# Side-chain changes in an antibody Fv designed against a DUF2314 protein

The target is a DUF2314 domain-containing protein from Aeromonas: MKPYKLTNAEEKAAAFPNTFKLPDAEARASLGPGIYAKLGFEPCIENCPTERMWVLVLNRLEGQPYLYEGILKNDPEFFPPEMLSCYDVVHFSPEHILDILRP

The starting antibody Fv is: VH: EVQLVQSGAEVKKPGASVKVSCKASGYTFTNYSIHWVRQAPGQGLEWIGYIVPIYGTTTYRRKFQGRVTMTADTSTSTVYMELSSLRSEDTAVYYCARNDTDTGAFDYWGQGTLVTVSS VL: DVQVTQSPSSLSASVGDRVTITCRSSQSEDPGILSLDLSWYLHKPGKAPQLLIYEGSNRASGVPDRFSGSGSGTDFTLTISSLQPEDFATYYCQQDIGRQYTFGQGTKVEIK

Folding the sequences together gives this model.
Amino acid sequence: MKPYKLTNAEEKAAAFPNTFKLPDAEARASLGPGIYAKLGFEPCIENCPTERMWVLVLNRLEGQPYLYEGILKNDPEFFPPEMLSCYDVVHFSPEHILDILRP
Amino acid sequence: EVQLVQSGAEVKKPGASVKVSCKASGYTFTNYSIHWVRQAPGQGLEWIGYIVPIYGTTTYRRKFQGRVTMTADTSTSTVYMELSSLRSEDTAVYYCARNDTDTGAFDYWGQGTLVTVSS
Amino acid sequence: DVQVTQSPSSLSASVGDRVTITCRSSQSEDPGILSLDLSWYLHKPGKAPQLLIYEGSNRASGVPDRFSGSGSGTDFTLTISSLQPEDFATYYCQQDIGRQYTFGQGTKVEIK
Repeated sequence: MKPYKLTNAEEKAAAFPNTFKLPDAEARASLGPGIYAKLGFEPCIENCPTERMWVLVLNRLEGQPYLYEGILKNDPEFFPPEMLSCYDVVHFSPEHILDILRP
Repeated sequence: EVQLVQSGAEVKKPGASVKVSCKASGYTFTNYSIHWVRQAPGQGLEWIGYIVPIYGTTTYRRKFQGRVTMTADTSTSTVYMELSSLRSEDTAVYYCARNDTDTGAFDYWGQGTLVTVSS
Repeated sequence: DVQVTQSPSSLSASVGDRVTITCRSSQSEDPGILSLDLSWYLHKPGKAPQLLIYEGSNRASGVPDRFSGSGSGTDFTLTISSLQPEDFATYYCQQDIGRQYTFGQGTKVEIK
């Protein structure tokens, strides 16, 4: 029971091809520990906006439903702390990745 | 059309307080945070803080902690910033700006409010 | 304490020149908190600031193609490929670092 959905970045790029640049599929499928992925957190609360925040990749997951496990590295502004906080575990897949940061 | 309309210019004495309003229109008020930014004469832009209107939660630049208070009235789509214990160096143009959390940027700005603090 | 430093503080240029402005931010005091996106603004006296670039490299609506942004992490660049008369202004970068929204000190671009 998650208080949010993740934005589908592939669908966003298809809908806004002139204004949104998605990392290529190969890059998004090849993340490993220590890499950051930016995700869009869509609250399951009415009248709250999507927040784009960084997740530090900790593990690749074998099998379904998600390829990656990471931890949130920003403080949410539109989520109460009990719903989503910095350092919470986040599961995601390549289609959710809006941007990549390789330190 | 998105608009942020601020209250008019203020002249204050040192030690007084000022309260500037910012009325939003043309968008869903609770979907965005409102930030305050000022520019003193001959200086750059200086961020003061923001409010998340749906929760009334605030974050202030540490320099202003204890002197600034931001509030929101969702029934009028209006944000207020009150700055207390005014000093001459608080003389500035004060802007409100909408922050879009989907981009992280200040996409719409108010017209600015000149606050003059003089003896 | 979070700081964002622009370089140069001012420059003189002619119409048609290529202009490059850099922005470097300090890291968050909490290493577990990563900085969010850097944006660029144009500011002219008597006007409100105007968003140019968001998320490091994306042009805001209505911003001409001569403006481009690049960089990531703590180092970012704004480039104006061919300076126009209306581009003489002060430019600011701004970044969300641990929910402290910090502006650079500004770069004034003046007519040579």

Numbering runs sequentially along each chain and follows no antibody scheme. Binder residues are marked VH or VL, and unmarked residues belong to the target.

The site spans strands and neighboring loops. The strands present Tyr36, Trp54 and Leu101 along with the charged Lys38, Glu51, Arg52 and Asp99. The loops supply Cys48 and the stretch from Lys73 to Phe78. All structures and effects on binding described here come from calculation, not experiment. Each variant is compared with the baseline, the best design up to that point.

1. VL Leu34 lies against Tyr36, Trp54 and Leu101, and its backbone hydrogen-bonds to Lys73 and Asn74. What does VL Leu34→Asn do? The change is predicted to be harmful, and the baseline stands. The asparagine holds no lasting contact with the target, although VL Leu36 now reaches Leu101. A polar amide is probably a poor match for this largely nonpolar patch.

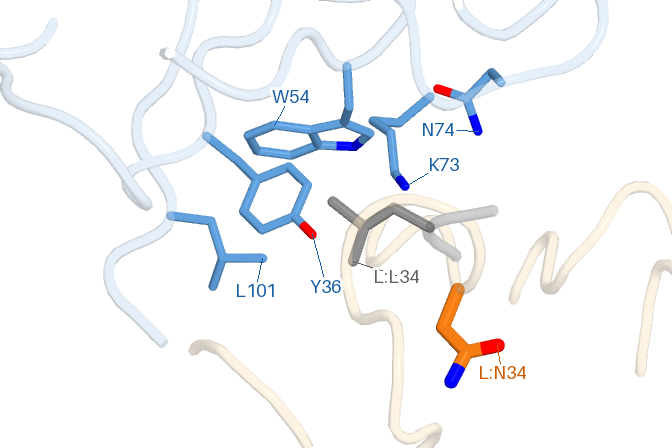
VL Leu34→Asn, with the old side chain in gray, the new one in orange, and target Tyr36, Trp54, Lys73, Asn74 and Leu101 in blue. Only one of the repeated predictions is pictured each time, with dashes for its possible hydrogen bonds; the text goes by what most predictions agree on, which may be fewer bonds.

2. VH Ile54 rests on Cys48 and Phe78. How does VH Ile54→Pro fare? The calculation has no clear preference, so isoleucine stays. Proline keeps the contact with Phe78 and gives up Cys48, while VH Thr101 gains a backbone hydrogen bond to Arg52. The compact ring seems to supply enough nonpolar surface here.

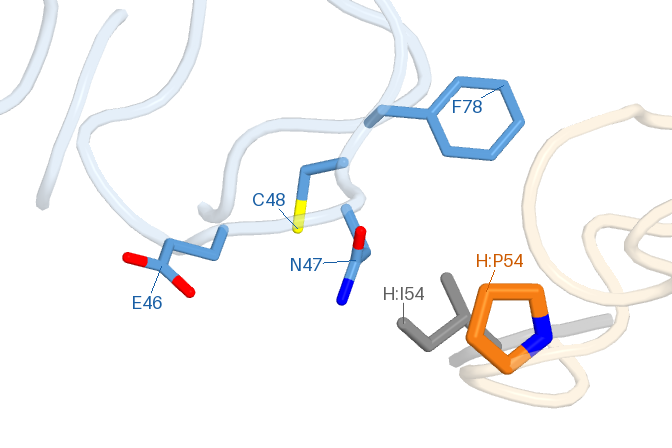
VH Ile54→Pro beside target Glu46, Asn47, Cys48 and Phe78.

3. VL Asp37 forms a salt bridge with Lys38 and sits near the similarly charged Asp99. What follows from VL Asp37→Leu? This variant is favored by the calculation and becomes the baseline. Leucine only grazes Asn74. Elsewhere, VL Asp30 gains a salt bridge to Lys73, VH Thr101 trades contact with Glu51 for a backbone bond to Arg52, and VL Leu34 leaves Tyr36 and Leu101. Relief from repulsion by Asp99 may outweigh the lost bridge, though the surrounding rearrangement could also contribute.

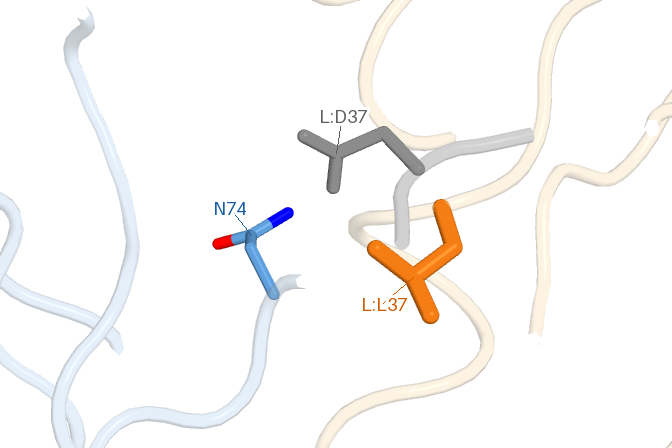
VL Asp37→Leu near target Asn74, with the old binder superimposed on the new pose.

4. VL Tyr101, in CDR-L3, hydrogen-bonds to Glu77. What is the effect of VL Tyr101→Arg? It is predicted to be helpful and is carried forward. Arginine forms a salt bridge with Glu77, and VH Thr101 regains its contact with Glu51. The likely advantage is that arginine can still donate hydrogen bonds to the carboxylate while also offering an opposite charge.

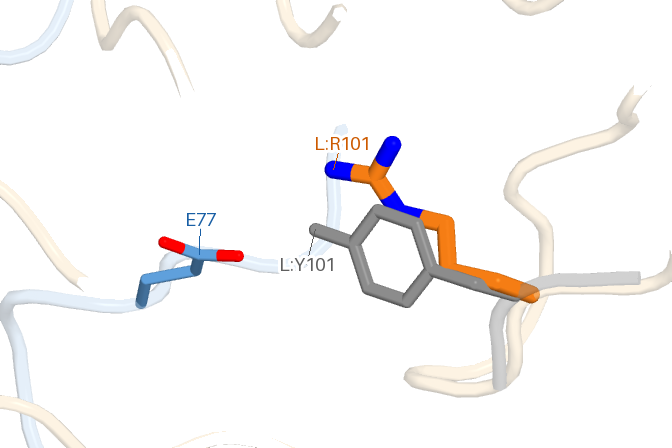
VL Tyr101→Arg with target Glu77.

5. In the current baseline, VL Leu36 touches Trp54 and Leu101. How does VL Leu36→Phe compare? The calculation disfavors it, and leucine is retained. Phenylalanine meets the same partners, but VL Ile33 loses contact with Lys73 and VL Glu55 loses its hydrogen bond to Trp54. The larger ring appears to unsettle its neighbors without reaching anything new.

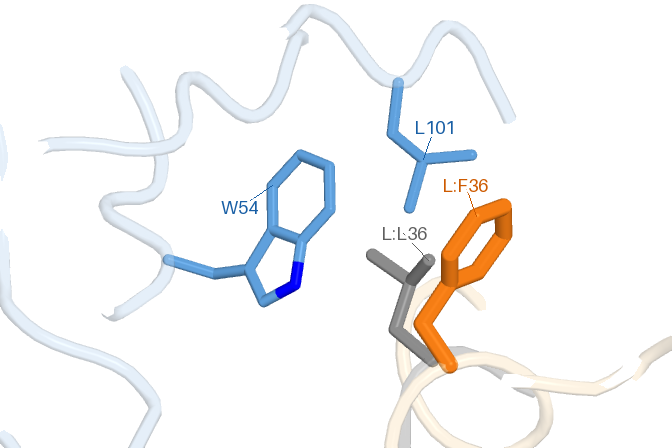
VL Leu36→Phe beside target Trp54 and Leu101.

6. VH Ser33, in CDR-H1, hydrogen-bonds to Glu77 and lies against Phe78. What happens with VH Ser33→Tyr? The variant is strongly disfavored by the calculation and is dropped. Tyrosine presses against Glu77 and Phe78 without replacing the serine's bond. VH His35 and VH Val52 lose their contacts with Glu77, which now lies near the negative VL Asp96. The ring probably crowds a closely fitted pocket, and a new bond from VH Tyr50 to the Glu77 backbone does not make up for that.

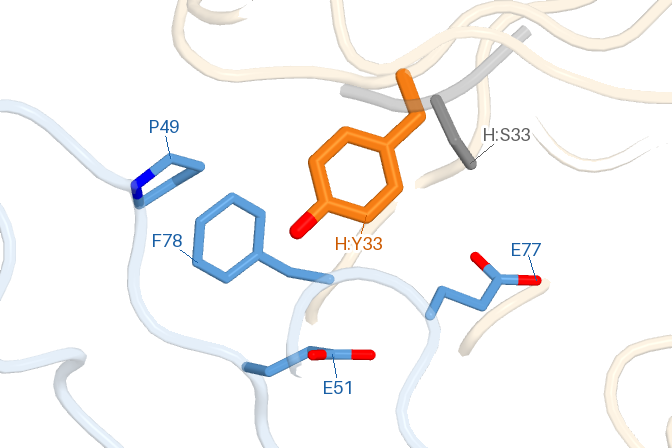
VH Ser33→Tyr among target Pro49, Glu51, Glu77 and Phe78.

7. With the same serine next to Glu77 and Phe78, what does VH Ser33→Arg do? It is predicted to be very harmful, so serine remains. Arginine forms salt bridges with Glu51 and Glu77, yet VH Val52 parts from Glu77, VH Ile54 from Phe78, and VH Thr101 from the Thr50 backbone. Glu77 again ends up near VL Asp96. Taken with the tyrosine result, this suggests a size limit that complementary charge cannot overcome.

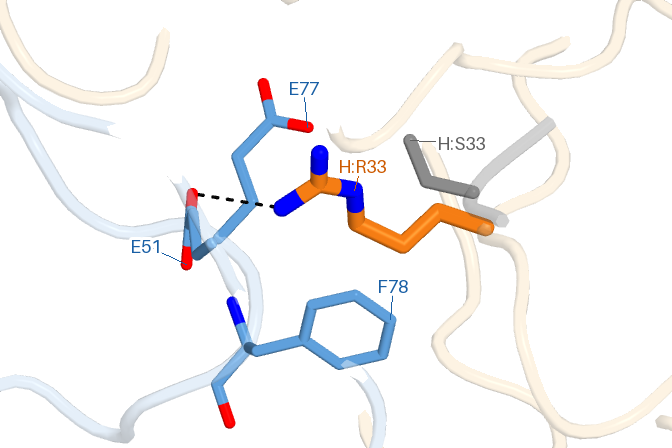
VH Ser33→Arg with target Glu51, Glu77 and Phe78.

8. VL Glu55, in CDR-L2, makes a salt bridge to Lys38 and a hydrogen bond to Trp54. Where does VL Glu55→Tyr leave the design? The prediction is that it does harm, and the baseline is unchanged. Tyrosine hydrogen-bonds to both partners and leans on Trp54, but the salt bridge is gone. VL Ile33 also loses Trp54, and VH Thr101 loses its bonds to the Thr50 and Arg52 backbones. The missing charge, the added bulk or both could be responsible.

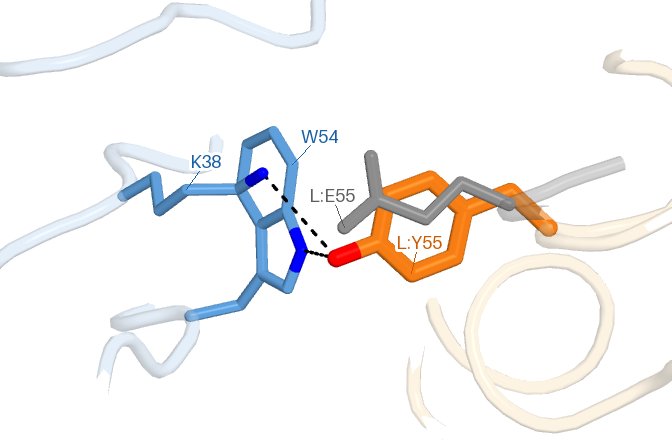
VL Glu55→Tyr beside target Lys38 and Trp54.

9. VL Gly98 hydrogen-bonds to Asp75 through its backbone. What comes of VL Gly98→Tyr? The change is predicted to be harmless but brings no gain, and it is not kept. The backbone bond survives, and the ring finds no partner on the target. A contact made by the main chain can plausibly persist under quite different side chains.

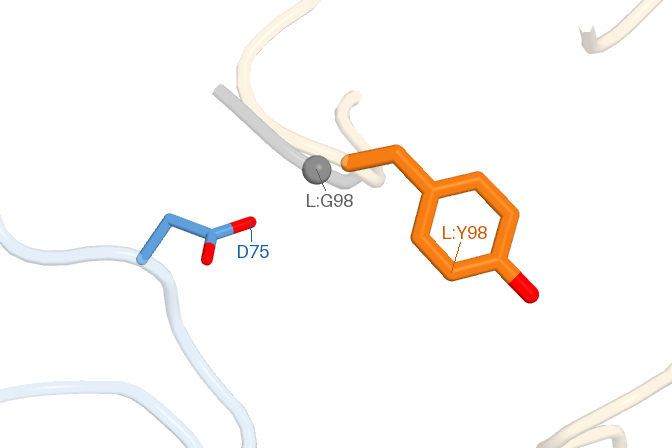
VL Gly98→Tyr with target Asp75.

10. VH Asp102, in CDR-H3, forms salt bridges with Lys38 and Arg52, lies against Arg52, and bonds to Lys38 through its backbone. How does VH Asp102→Lys fare? It is neither favored nor disfavored, and aspartate stays. The salt bridges vanish, while the backbone bond and the packing against Arg52 remain. The contacts do not fully explain why charge reversal is tolerated, but the bridges may add little net benefit.

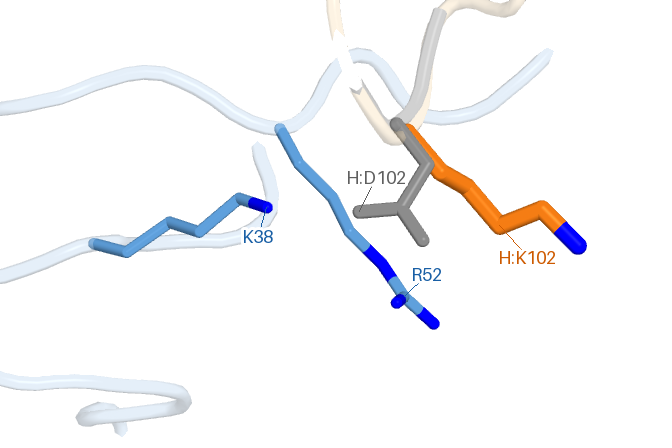
VH Asp102→Lys beside target Lys38 and Arg52.

11. Starting again from the aspartate paired with Lys38 and Arg52, what about VH Asp102→Pro? This change is disfavored by the calculation and set aside. Proline keeps the same direct contacts that lysine did, but the adjacent VH Thr101 loses its hydrogen bonds to the Thr50 and Arg52 backbones. Since lysine also gave up the salt bridges, the likelier cause is the constraint that proline places on the loop's shape.

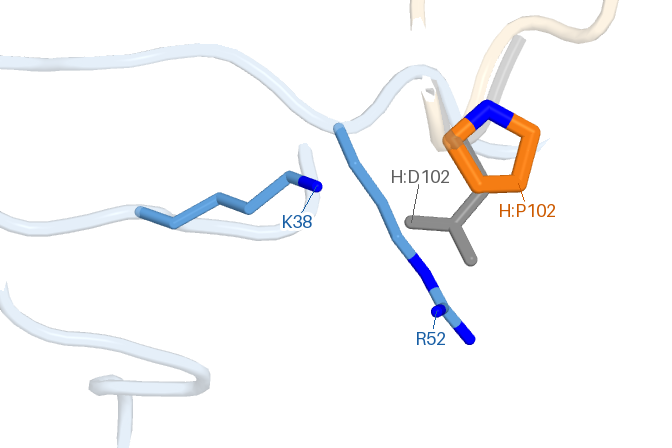
VH Asp102→Pro beside target Lys38 and Arg52.

12. VH Thr101 touches Glu51 and Phe78 and hydrogen-bonds to the backbones of Thr50 and Arg52. What does VH Thr101→Gln bring? The predicted effect is neutral, so threonine is retained. Glutamine keeps Phe78 and the main-chain bond to Arg52, and exchanges Thr50 and Glu51 for a hydrogen bond to Glu77. The gain and the losses may roughly cancel.

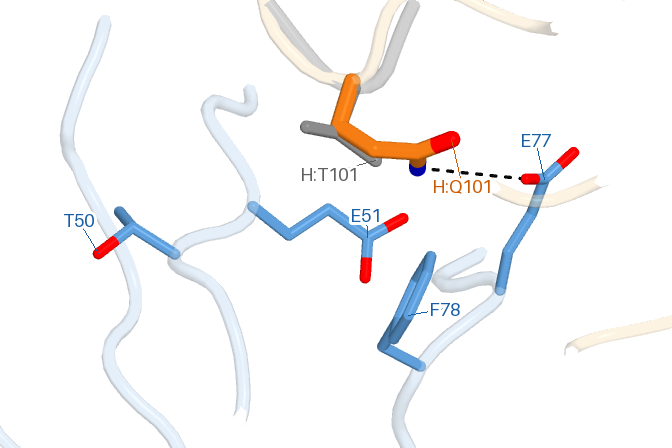
VH Thr101→Gln among target Thr50, Glu51, Glu77 and Phe78.

13. VH Ile54 still rests on Cys48 and Phe78. How does VH Ile54→Pro behave now that the baseline carries VL Leu37 and VL Arg101? Once more it is predicted to be harmless, without earning a place in the baseline. Proline again holds Phe78 and releases Cys48, which suggests that reaching Cys48 from this position matters little.

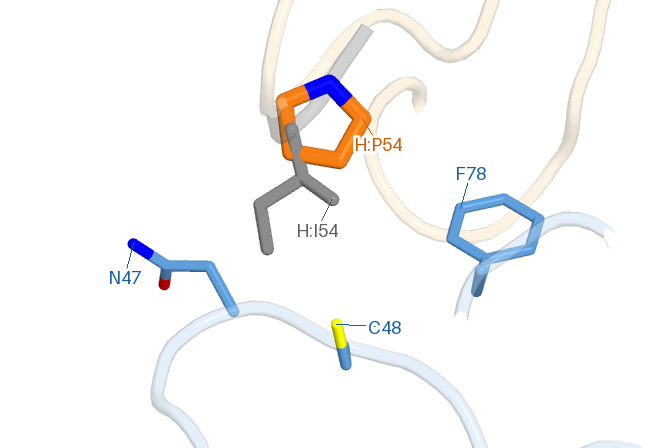
VH Ile54→Pro with target Asn47, Cys48 and Phe78.

14. VL Ile33, in CDR-L1, lies against Tyr36, Trp54 and Lys73. What is the result of VL Ile33→Thr? The calculation favors it, making this the new baseline. Threonine gives up Trp54, stays against Lys73, and hydrogen-bonds to Tyr36 through both side chain and backbone. Nearby, VL Glu29 gains a salt bridge to Lys73 and takes over the bond to Tyr87 from VL Asp30. A smaller branched residue with a hydroxyl seems to suit the polar edge of Tyr36, and the loop's new contacts may help too.

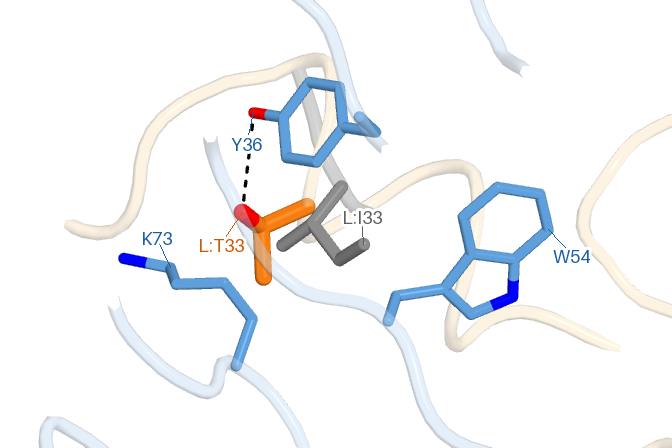
VL Ile33→Thr among target Tyr36, Trp54 and Lys73.

15. VL Leu37 makes only glancing contact with Lys73 and Asn74. What does VL Leu37→Gly do? Glycine is predicted to be harmful, so leucine stays. The position no longer engages the target, VH Thr101 loses Glu51, and VL Arg99 picks up Pro76 and Pro81. Direct contacts explain little here. Leucine may support the shape of CDR-L1, avoiding both the flexibility of glycine and the charge of aspartate.

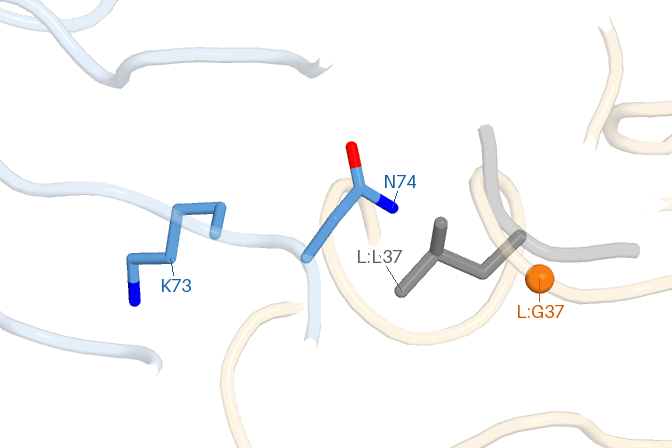
VL Leu37→Gly near target Lys73 and Asn74.

16. VH Thr30 just brushes Pro49 and Phe78. How does VH Thr30→Tyr compare? The calculation finds little to choose between them, and the baseline holds. Tyrosine makes the same faint contacts, probably because this position sits at the rim, where extra bulk neither fills a gap nor gets in the way.

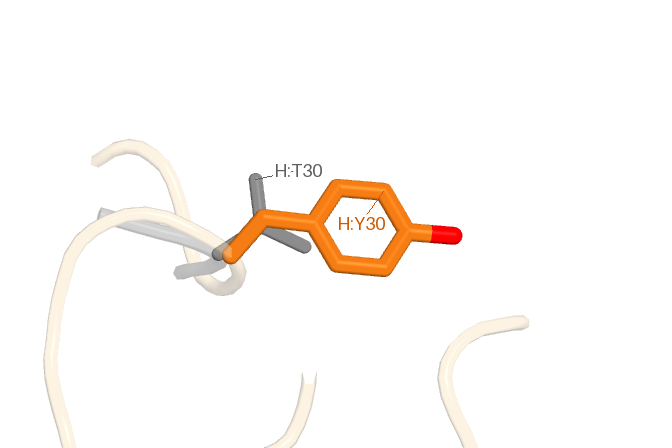
VH Thr30→Tyr, with no target residue near enough to be shown.

17. VH Tyr55 covers Ile45, Cys48 and Phe78 and hydrogen-bonds to the Phe78 backbone. What follows from VH Tyr55→Phe? Removing the hydroxyl is predicted to be harmless, though the change is not adopted. The ring keeps its nonpolar contacts, while the bond to Phe78 disappears, as does the side-chain bond from VL Thr33 to Tyr36. Neither bond appears essential in this setting.

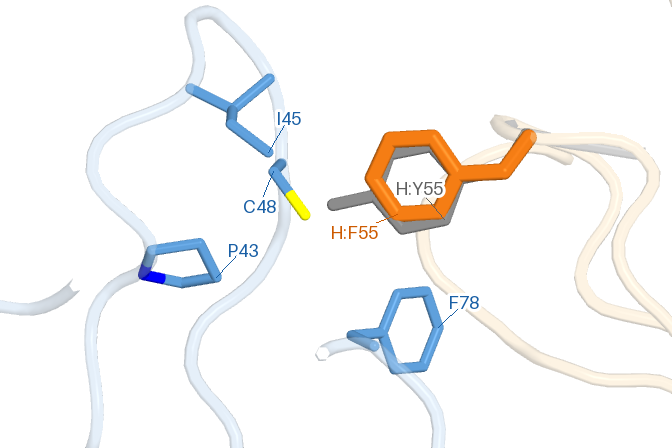
VH Tyr55→Phe beside target Pro43, Ile45, Cys48 and Phe78.

18. Given the same tyrosine on Ile45, Cys48 and Phe78, what happens with VH Tyr55→Lys? This too comes out neutral in the calculation, and tyrosine remains. Lysine touches Cys48 and bonds to the Phe78 backbone, while VH Ile54 shifts from Cys48 to Asn47. The position seems able to manage with either ring packing or a long side chain that can donate a hydrogen bond.

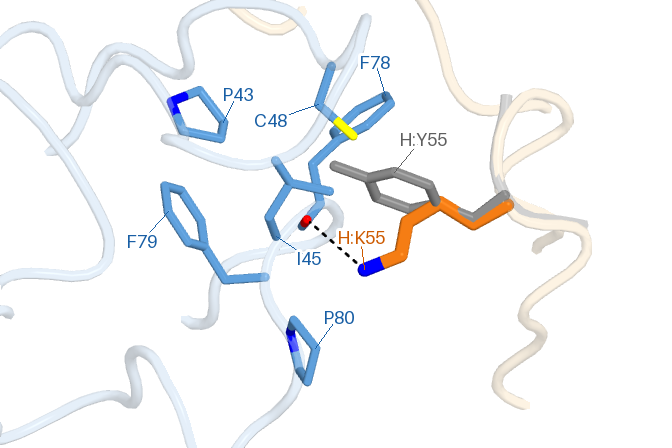
VH Tyr55→Lys among target Pro43, Ile45, Cys48, Phe78, Phe79 and Pro80.

The best design overall combines VL Asp37→Leu, VL Tyr101→Arg and VL Ile33→Thr. The calculation strongly favors it over the start and models its interface with confidence.

Its sequence is: VH: EVQLVQSGAEVKKPGASVKVSCKASGYTFTNYSIHWVRQAPGQGLEWIGYIVPIYGTTTYRRKFQGRVTMTADTSTSTVYMELSSLRSEDTAVYYCARNDTDTGAFDYWGQGTLVTVSS VL: DVQVTQSPSSLSASVGDRVTITCRSSQSEDPGTLSLLLSWYLHKPGKAPQLLIYEGSNRASGVPDRFSGSGSGTDFTLTISSLQPEDFATYYCQQDIGRQRTFGQGTKVEIK

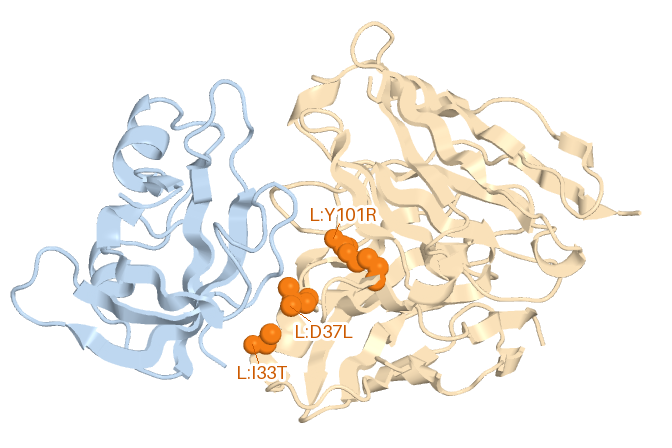
The whole final complex, with the target in pale blue, the binder in pale orange, and the side chains that differ from the start as orange spheres.

Against this target, the predictions favor a close fit around Glu77 and Phe78. Glu77 takes hydrogen bonds from VH Ser33, VH His35 and VH Asn99 and a salt bridge from VL Arg101, while VH Val52, VH Ile54, VH Tyr55 and VH Thr101 surround Phe78. Placement matters as much as charge: arginine is favored at VL 101, whereas VH 33 appears to need a small residue such as serine.

On the strands and around Lys73, the predictions favor a small polar threonine at VL 33, leucine at VL 36 against Trp54 and Leu101, and glutamate at VL 55 facing Lys38. Leucine is also preferred at VL 37, despite little direct contact, and at VL 34, although that position was tested only in the starting design and is not among the final contacts. In CDR-H3, the main-chain bonds from VH 101 and VH 102 to Arg52 and Lys38 seem to count for more than the particular side chains.

The changes tried at VH 30, VH 54, VH 55 and VL 98 make little predicted difference. The calculation argues most strongly against bulk at VH 33. It also disfavors the aromatic replacements at VL 36 and VL 55, asparagine at VL 34, aspartate or glycine at VL 37, and proline at VH 102. Several of these keep or add contacts of their own while their neighbors lose some, so each change is best judged by its modelled effect on the whole interface.